The target is a KTSC domain-containing protein from Sphingobacteriales. Its site spans the strands and loop from Tyr9 to Ile17, a patch around His29 and Leu31, a helix bearing Glu35, Tyr38, Arg39 and Lys42, and a loop from Gln70 to Thr76.

Target sequence: MPSAVIKSYRYDGDTQIFEVVYHSGKVYHYLNVPESEYRLFKATMVKGIWFNRHIKNKYAFKEVTPGLNQTDLFTT

The binder was an antibody Fv, starting from: VH: QVQLVQSGAEVKKPGASVKVSCKASGYTFTNLNMNWMRQAPGQGLEWMGWISYLFDEITYADKFQGRVTFTLDTSISTAYMELSRLRSDDTAVYYCARKRPNTPTNALAYWGQGTLVTVSS VL: DVVMTQSPLSLPVTLGQPASISCRSSQSLYNIYGITYLHWYLQKPGQSPQLLIYLVSNRASGVPDRFSGSGSGTDFTLKISRVEAEDVGVYYCMQRLGITYTFGQGTKLEIK

Folding the sequences together gives this model.
Amino acid sequence: MPSAVIKSYRYDGDTQIFEVVYHSGKVYHYLNVPESEYRLFKATMVKGIWFNRHIKNKYAFKEVTPGLNQTDLFTT
Amino acid sequence: QVQLVQSGAEVKKPGASVKVSCKASGYTFTNLNMNWMRQAPGQGLEWMGWISYLFDEITYADKFQGRVTFTLDTSISTAYMELSRLRSDDTAVYYCARKRPNTPTNALAYWGQGTLVTVSS
Amino acid sequence: DVVMTQSPLSLPVTLGQPASISCRSSQSLYNIYGITYLHWYLQKPGQSPQLLIYLVSNRASGVPDRFSGSGSGTDFTLKISRVEAEDVGVYYCMQRLGITYTFGQGTKLEIK
């Protein structure tokens, strides 16, 4: 499986919010992730391992629940 | 400190295109999103969109979708905004702007000096 | 899109007197992060806009403490406790709730 946990990801450099979509369908937005940290994540060949070691337990996060009345930076 | 220096004023005819440059300089990280705004004479500020180097992503404001193109040349730290099929109501001062590096806020702390584009028949 | 509505659009003020500018959004600016991306800019005559207040209430570097911002949800206010001559210009609020930014239409502050 490509990256055992992560299905897709997106980063907003203006707000430093890092979106991670897991294969389970769960979506998390990690807050205050520096651009340099995202660059290292983007460059690694072992994204799941790197993410768990450097992002998952270091930055505050919010779970994004699919549904109405929820507003985040990646929704138009 | 980041500086954003824009290309000079331009005069264009309706139907033409214009390409405005915005060169970032200083000793700060330059790979952040570049935002573009415009301001028609006597009018307010209008956001046109942004381009992100880091994620290779572009967002255009709906009003400009299909007429505006953002590009980057990272080798010279320069962003470009090209607006096509110009009409007289595209006469405005065009600005580039970006946030302060290494902050979790999207507030636009650095602005270019502006580029006047005049579209007249 | 979120529409930002400023009032008043024209604000003549006597030097040394307070000024207050309102900015209202067409929908709540609360997001799941608990962060309100609402900022204020001042455009002095003949100049580019400059950041004044960020994240509702934080003064940008070099901004005097006579400037303050407040508000939540849909209603935001910029206050100047004592207007000085250098405060002349057009004030804009700006928001980002989703991936797009929108500005208020501007409030022109003039000394009367």

Binder residues are marked HC (heavy chain) or LC (light chain), unmarked residues belong to the target, and numbering is sequential along each chain. Every structure and binding effect here was computed, not measured.

## Round 1: HC Asn31Leu + Pro104Gly

HC Asn31, in CDR-H1, only grazed Arg39, while HC Pro104, in CDR-H3, rested against Asn32. For this variant, the predicted strength of binding grew, and it became the working design.

HC Leu31 lay against Glu35 and Arg39, and the HC Gly104 backbone hydrogen-bonded to Gln16, although some contacts elsewhere with Glu35 and Leu73 disappeared. Leucine may suit the aliphatic stems of those charged helix residues, but neither swap was tested alone.

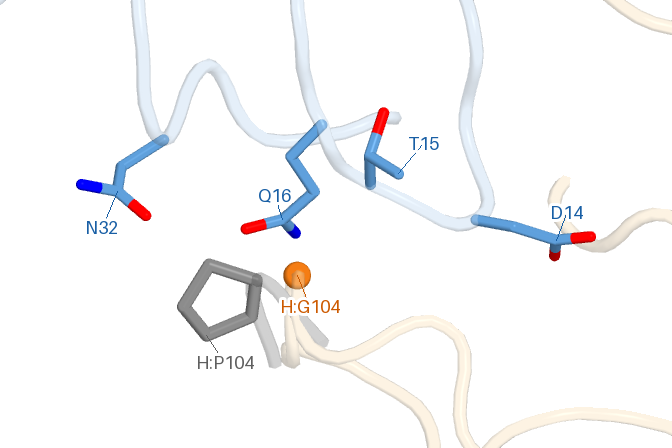
HC Pro104Gly near Asp14, Gln16 and Asn32, with the old side chain gray, the new residue orange and the target's residues blue. Throughout, dashed lines are the polar contacts of just the one model drawn; the text goes by what most predictions agree on, which may be fewer bonds.

## Round 2: LC Leu97Val

LC Leu97, in CDR-L3, leaned on Thr71. Grafting valine onto the working design left its modelled grip about the same, and leucine stayed. The shorter side chain merely brushed Thr71 and its neighbours, suggesting that close packing here contributed little.

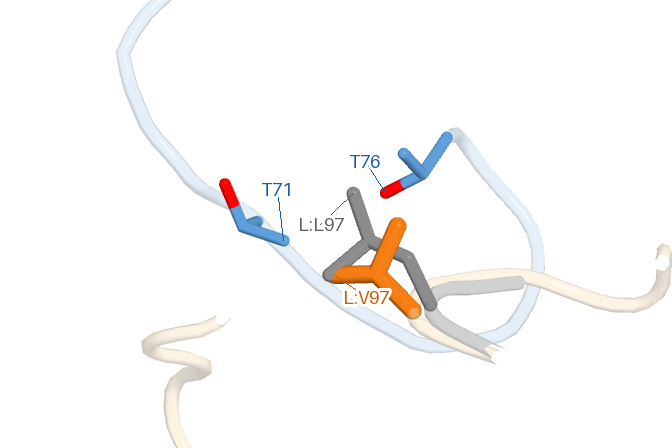
LC Leu97Val beside Thr71 and Thr76.

## Round 3: HC Lys99Arg

HC Lys99, in CDR-H3, formed a salt bridge with Glu35, touched Asp14 and hydrogen-bonded to the Gly13 backbone. Arginine was predicted to be detrimental to binding and was dropped.

It kept those interactions and also reached Gln16 and the Asp14 backbone, but HC Thr103 lost its backbone bond to Gln16. The larger guanidinium group may have crowded the loop, so added contacts need not mean a better fit.

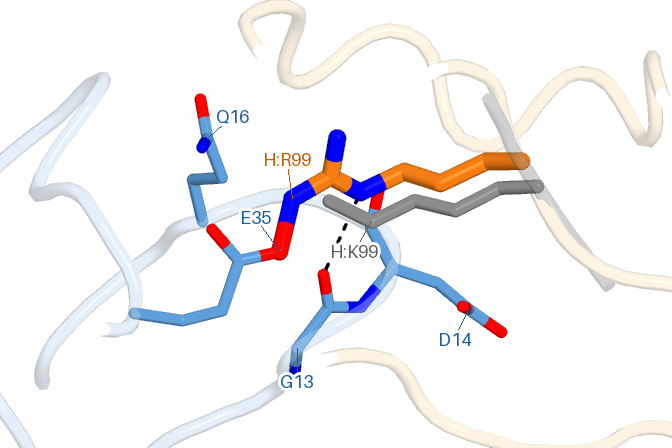
HC Lys99Arg among Gly13, Asp14, Gln16 and Glu35.

## Round 4: LC Arg96Leu

LC Arg96, in CDR-L3, made a salt bridge with Asp12. With leucine there, computed binding strength shrank sharply, and the variant could not be placed reliably on the target. A hydrocarbon side chain probably left this acidic patch without a needed countercharge.

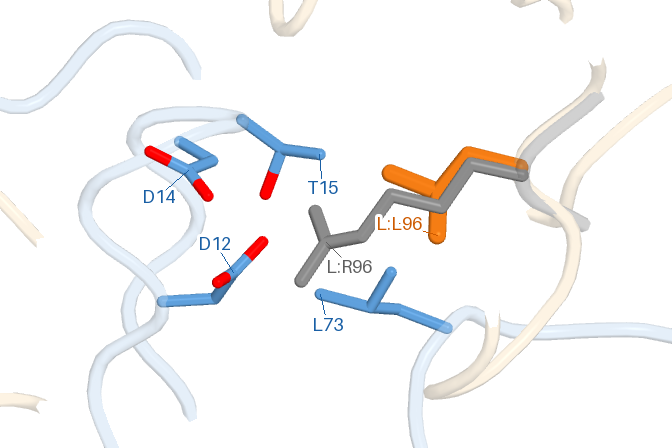
LC Arg96Leu laid onto the earlier design's pose, near Asp12 and Asp14.

## Round 5: HC Asn102Gly + LC Tyr37Glu

HC Asn102 skimmed Gln16 and Glu35, and LC Tyr37, in CDR-L1, covered Thr15. Adding both swaps greatly loosened the predicted grip, leaving no dependable binding arrangement. Glutamate may have been repelled by the acidic loop around Thr15, or glycine may have made CDR-H3 too flexible.

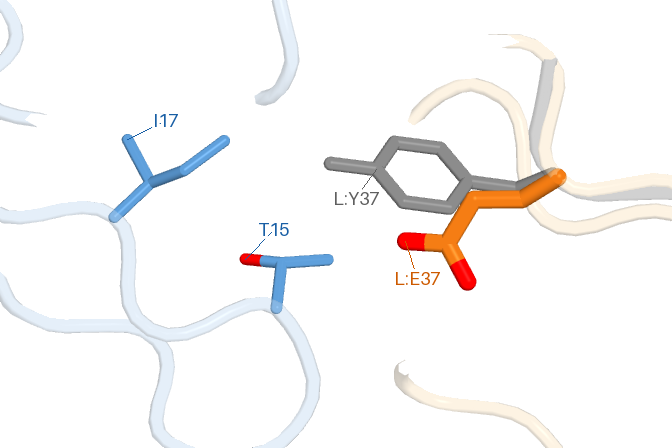
LC Tyr37Glu overlaid on the earlier pose, beside Thr15 and Ile17.

## Round 6: LC Ile32Leu

LC Ile32, in CDR-L1, sat against Gln70 and Asp72 and shared a backbone-to-backbone hydrogen bond with Thr71. The swap was predicted to be roughly neutral and was not kept.

Leucine preserved these contacts and added Lys62 and Val64. The backbone bond, which either isomer could supply, may have mattered more than side-chain branching.

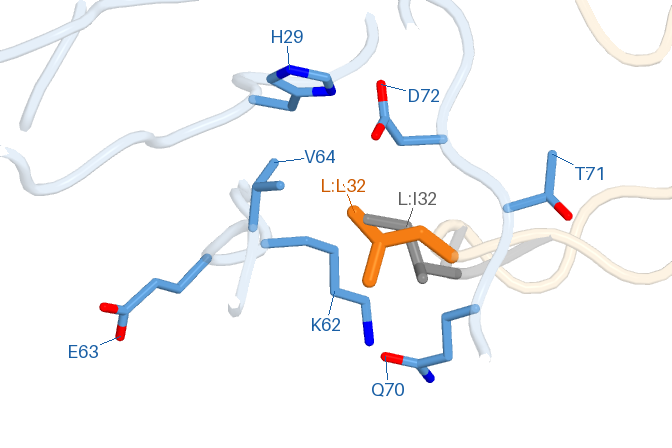
LC Ile32Leu with Lys62, Val64, Gln70, Thr71 and Asp72.

## Round 7: HC Thr103Lys + LC Tyr37Phe

HC Thr103 bonded to Gln16 through its backbone, and LC Tyr37 lay on Thr15. For this pair, the expected strength of binding fell, so the working design stood.

LC Phe37 still covered Thr15, but HC Lys103 hardly reached Gln16, and HC Lys99 lost its bond to Gly13. A long, charged side chain may have unsettled CDR-H3, though this round alone could not separate the swaps.

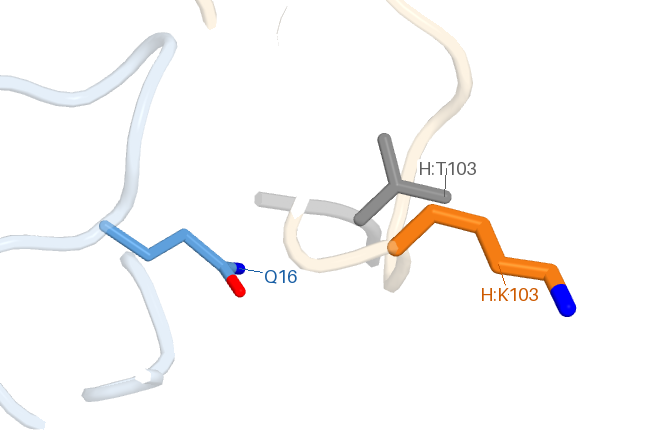
HC Thr103Lys next to Gln16.

## Round 8: HC Asn33Glu + Phe55Tyr

HC Asn33, in CDR-H1, hydrogen-bonded to Asp14, while HC Phe55, in CDR-H2, nestled against Tyr11 and Tyr38. Together the swaps severely weakened the modelled grip, and no credible complex emerged. A carboxylate facing Asp14 was a plausible cause, but the added hydroxyl may also have fitted poorly.

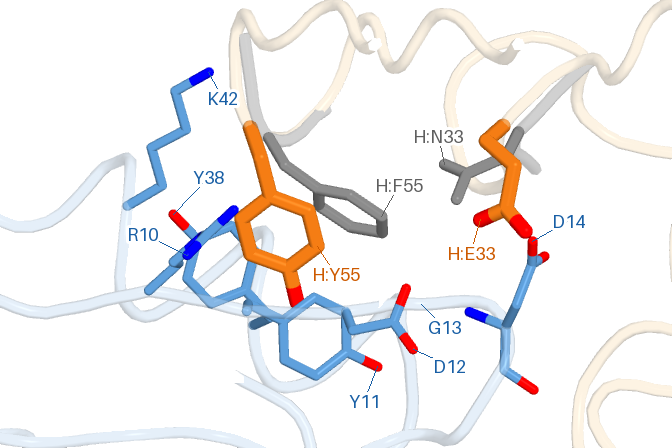
HC Asn33Glu + Phe55Tyr superimposed on the earlier pose, near Tyr11, Asp14 and Tyr38.

## Round 9: HC Asn102Trp + LC Arg96Tyr + LC Leu97Tyr

HC Asn102 lightly touched Gln16 and Glu35, LC Arg96 paired with Asp12, and LC Leu97 met Thr71. The combination was predicted to be highly detrimental, and its position on the target was uncertain. As in round 4, the partner for Asp12 was gone, although three bulky rings could also have caused clashes.

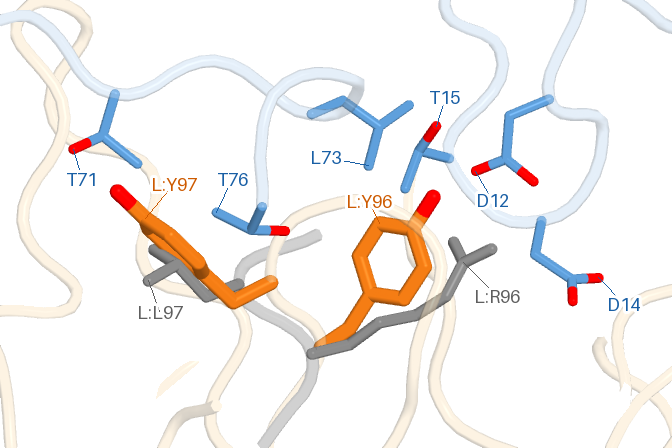
LC Arg96Tyr + Leu97Tyr laid onto the earlier pose, near Asp12, Thr71 and Leu73.

## Round 10: HC Leu54Trp + HC Gly104Met + LC Tyr33Gly

HC Leu54, in CDR-H2, lay along Glu35, Tyr38 and Arg39 with a backbone bond to Lys42, and HC Gly104 bonded to Gln16. LC Tyr33, in CDR-L1, sat among Ile17, His29, Leu31, Asp72 and Leu73, hydrogen-bonding to His29 and the Leu73 backbone.

Predicted binding strength dropped steeply, with no trustworthy structure to inspect. Emptying the tyrosine's pocket was probably costly, and either larger HC side chain could have added strain.

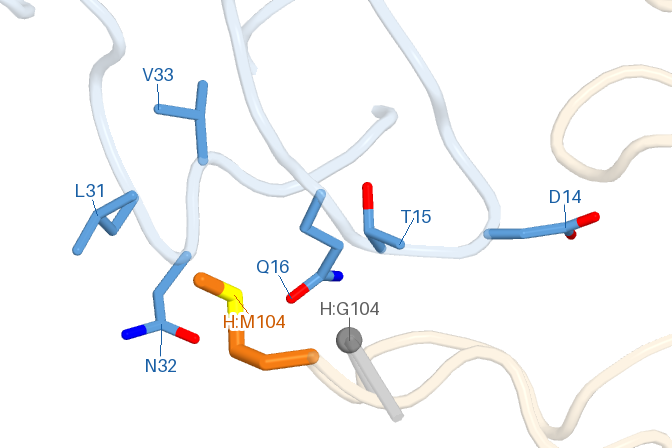
HC Gly104Met overlaid on the earlier pose, near Gln16, Leu31 and Asn32.

## Round 11: HC Thr103Ser + Gly104Pro + Asn106Ala

In CDR-H3, HC Thr103 and HC Gly104 made backbone bonds to Gln16. HC Asn106 touched Asp14 and Thr15, pairing its backbone with that of Asp14. Grafting in these swaps improved the computed grip, and all three were carried forward.

The restored HC Pro104 packed against Gln16 and Asn32, HC Ala106 kept the backbone bond to Asp14, and HC Ser103 made only glancing contacts. Proline's rigidity, with smaller neighbours, may have outweighed the lost bonds to Gln16, but the gain belonged to the set.

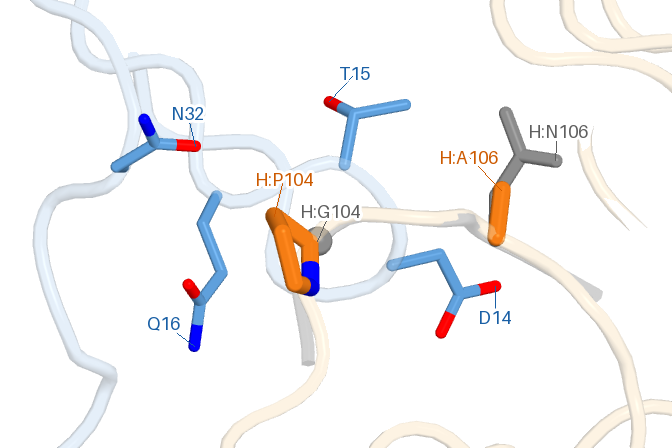
HC Gly104Pro + Asn106Ala with Asp14, Thr15, Gln16 and Asn32.

## Round 12: HC Leu54His + LC Tyr37Gly + LC Ile99Thr

HC Leu54 lined the helix, LC Tyr37 covered Thr15, and LC Ile99, in CDR-L3, contacted Leu73 and Phe74. These swaps were predicted to harm binding greatly.

HC His54 gave up Glu35 and Lys42, LC Gly37 made no lasting contact, and LC Thr99 retained only Phe74. HC Pro104 also lost its packing. Thinning the nonpolar contact in several places at once was the likely cost.

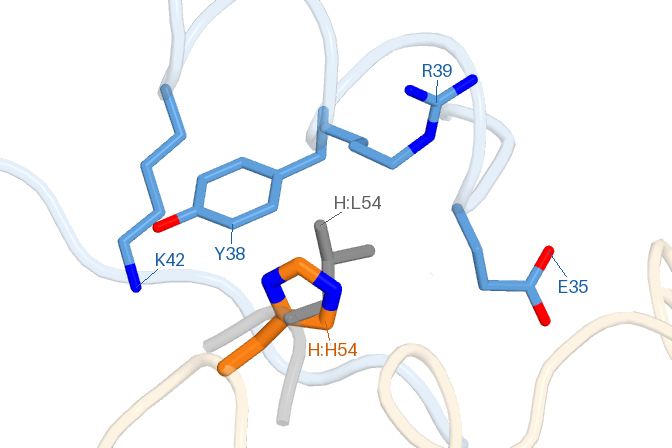
HC Leu54His facing Glu35, Tyr38, Arg39 and Lys42.

## Round 13: HC Thr105Asn

HC Thr105, in CDR-H3, had only marginal contact with Asp14. For this variant, predicted binding strength persisted at about the same level, and threonine stayed. Asparagine was equally peripheral, which probably explained the tolerance, although HC Lys99 regained the Gly13 bond lost in round 11.

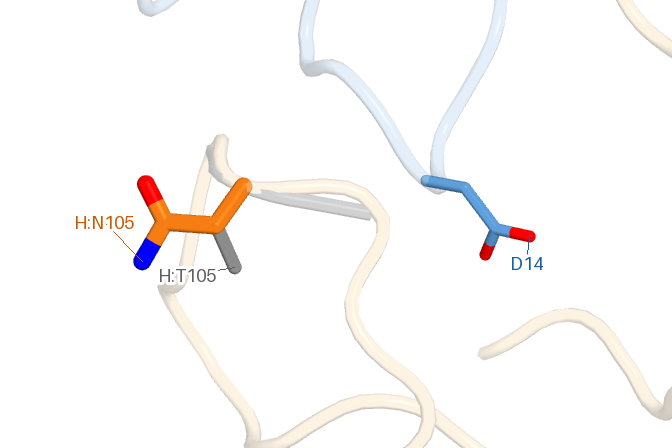
HC Thr105Asn beside Asp14.

## Round 14: LC Tyr33Phe

LC Tyr33 filled its pocket while hydrogen-bonding to His29 and the Leu73 backbone. Removing just its hydroxyl greatly loosened the modelled grip.

The ring still met Ile17, His29 and Leu31, but lost both bonds and traded Asp72 and Leu73 for Phe61 and Lys62. LC Ile32 also lost its bond to Thr71. The hydroxyl apparently helped hold that target loop against the LC.

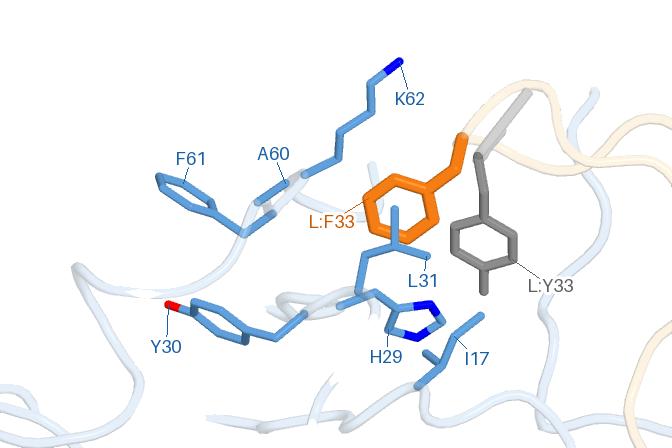
LC Tyr33Phe among Ile17, His29, Leu31, Phe61 and Lys62.

## Round 15: HC Asp56Trp + LC Tyr33Asn

HC Asp56, in CDR-H2, formed a salt bridge with Lys42, and LC Tyr33 linked His29 to Leu73. The pair was predicted to be strongly detrimental and gave no convincing bound structure. Asparagine was probably too short to replace tyrosine, and tryptophan could not supply the charge.

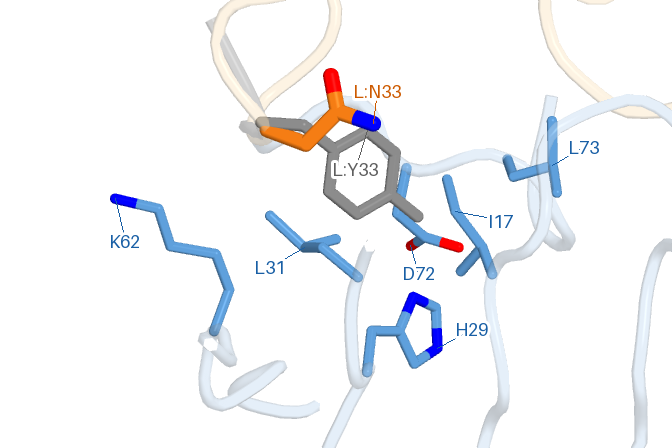
LC Tyr33Asn superimposed on the earlier pose, near Ile17, His29 and Leu73.

## Round 16: HC Asp56Trp + Ala106Asn

HC Asp56 paired with Lys42, while HC Ala106 held Asp14. With both replaced, computed binding strength declined steeply.

HC Asn106 recovered its earlier contacts, but HC Trp56 found no stable partner. The binder shifted, costing HC Leu54 and HC Phe55 some contacts. Since earlier working designs had accommodated HC Asn106, tryptophan was the likelier cause.

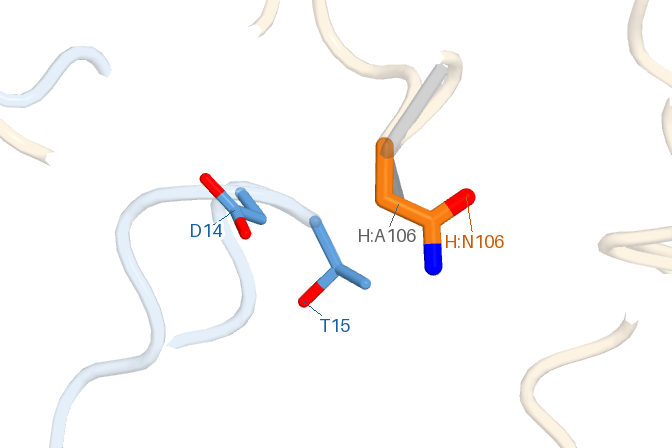
HC Ala106Asn alongside Asp14 and Thr15.

## Round 17: LC Tyr37Phe

LC Tyr37 still rested on Thr15. Introduced alone, phenylalanine improved the predicted grip and was kept.

The ring stayed on Thr15, while HC Phe55 gained Tyr9 and Arg10, and HC Lys99 bonded to Gly13 again. The local contacts did not explain the gain. The result did point to HC Thr103Lys as the liability in round 7, though CDR-H3 had since changed.

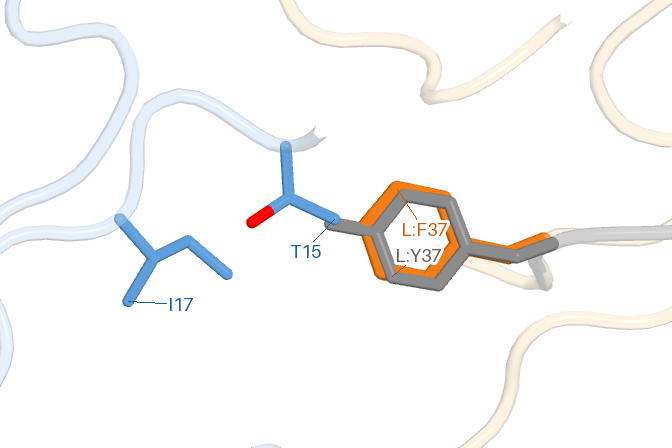
LC Tyr37Phe next to Thr15 and Ile17.

## What the target wants

The best design came from round 17 and was predicted to bind far better than the start. It carried HC Asn31Leu + HC Thr103Ser + HC Asn106Ala + LC Tyr37Phe.

Final sequence: VH: QVQLVQSGAEVKKPGASVKVSCKASGYTFTLLNMNWMRQAPGQGLEWMGWISYLFDEITYADKFQGRVTFTLDTSISTAYMELSRLRSDDTAVYYCARKRPNSPTAALAYWGQGTLVTVSS VL: DVVMTQSPLSLPVTLGQPASISCRSSQSLYNIYGITFLHWYLQKPGQSPQLLIYLVSNRASGVPDRFSGSGSGTDFTLKISRVEAEDVGVYYCMQRLGITYTFGQGTKLEIK

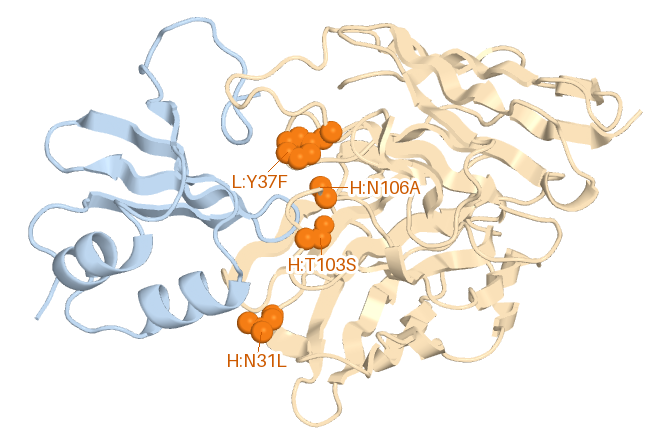
The final complex, with the target pale blue, the binder pale orange and side chains that differ from the start as orange spheres.

The predictions favor positive charges and hydrogen-bond donors around the target's acidic residues: LC Arg96 for Asp12 and Asp14, HC Lys99 for Glu35, and HC Asn35, LC Tyr101 and the HC Ala106 backbone for Asp14. They favor tyrosine, hydroxyl included, at LC 33, but phenylalanine at LC 37. Nonpolar packing completes the modelled interface, with HC Leu31, HC Leu54 and HC Phe55 along the helix, HC Pro104 on Gln16 and Asn32, and LC Ile99 on Leu73 and Phe74.

Conservative swaps at LC 32, LC 97 and HC 105 made little predicted difference. The predictions argue against removing the charge at LC 96 or the hydroxyl at LC 33, and against arginine at HC 99. Less certainly, because these swaps came in combinations, they disfavor acids near Asp14 and Thr15, lysine at HC 103 and tryptophan in place of HC Asp56.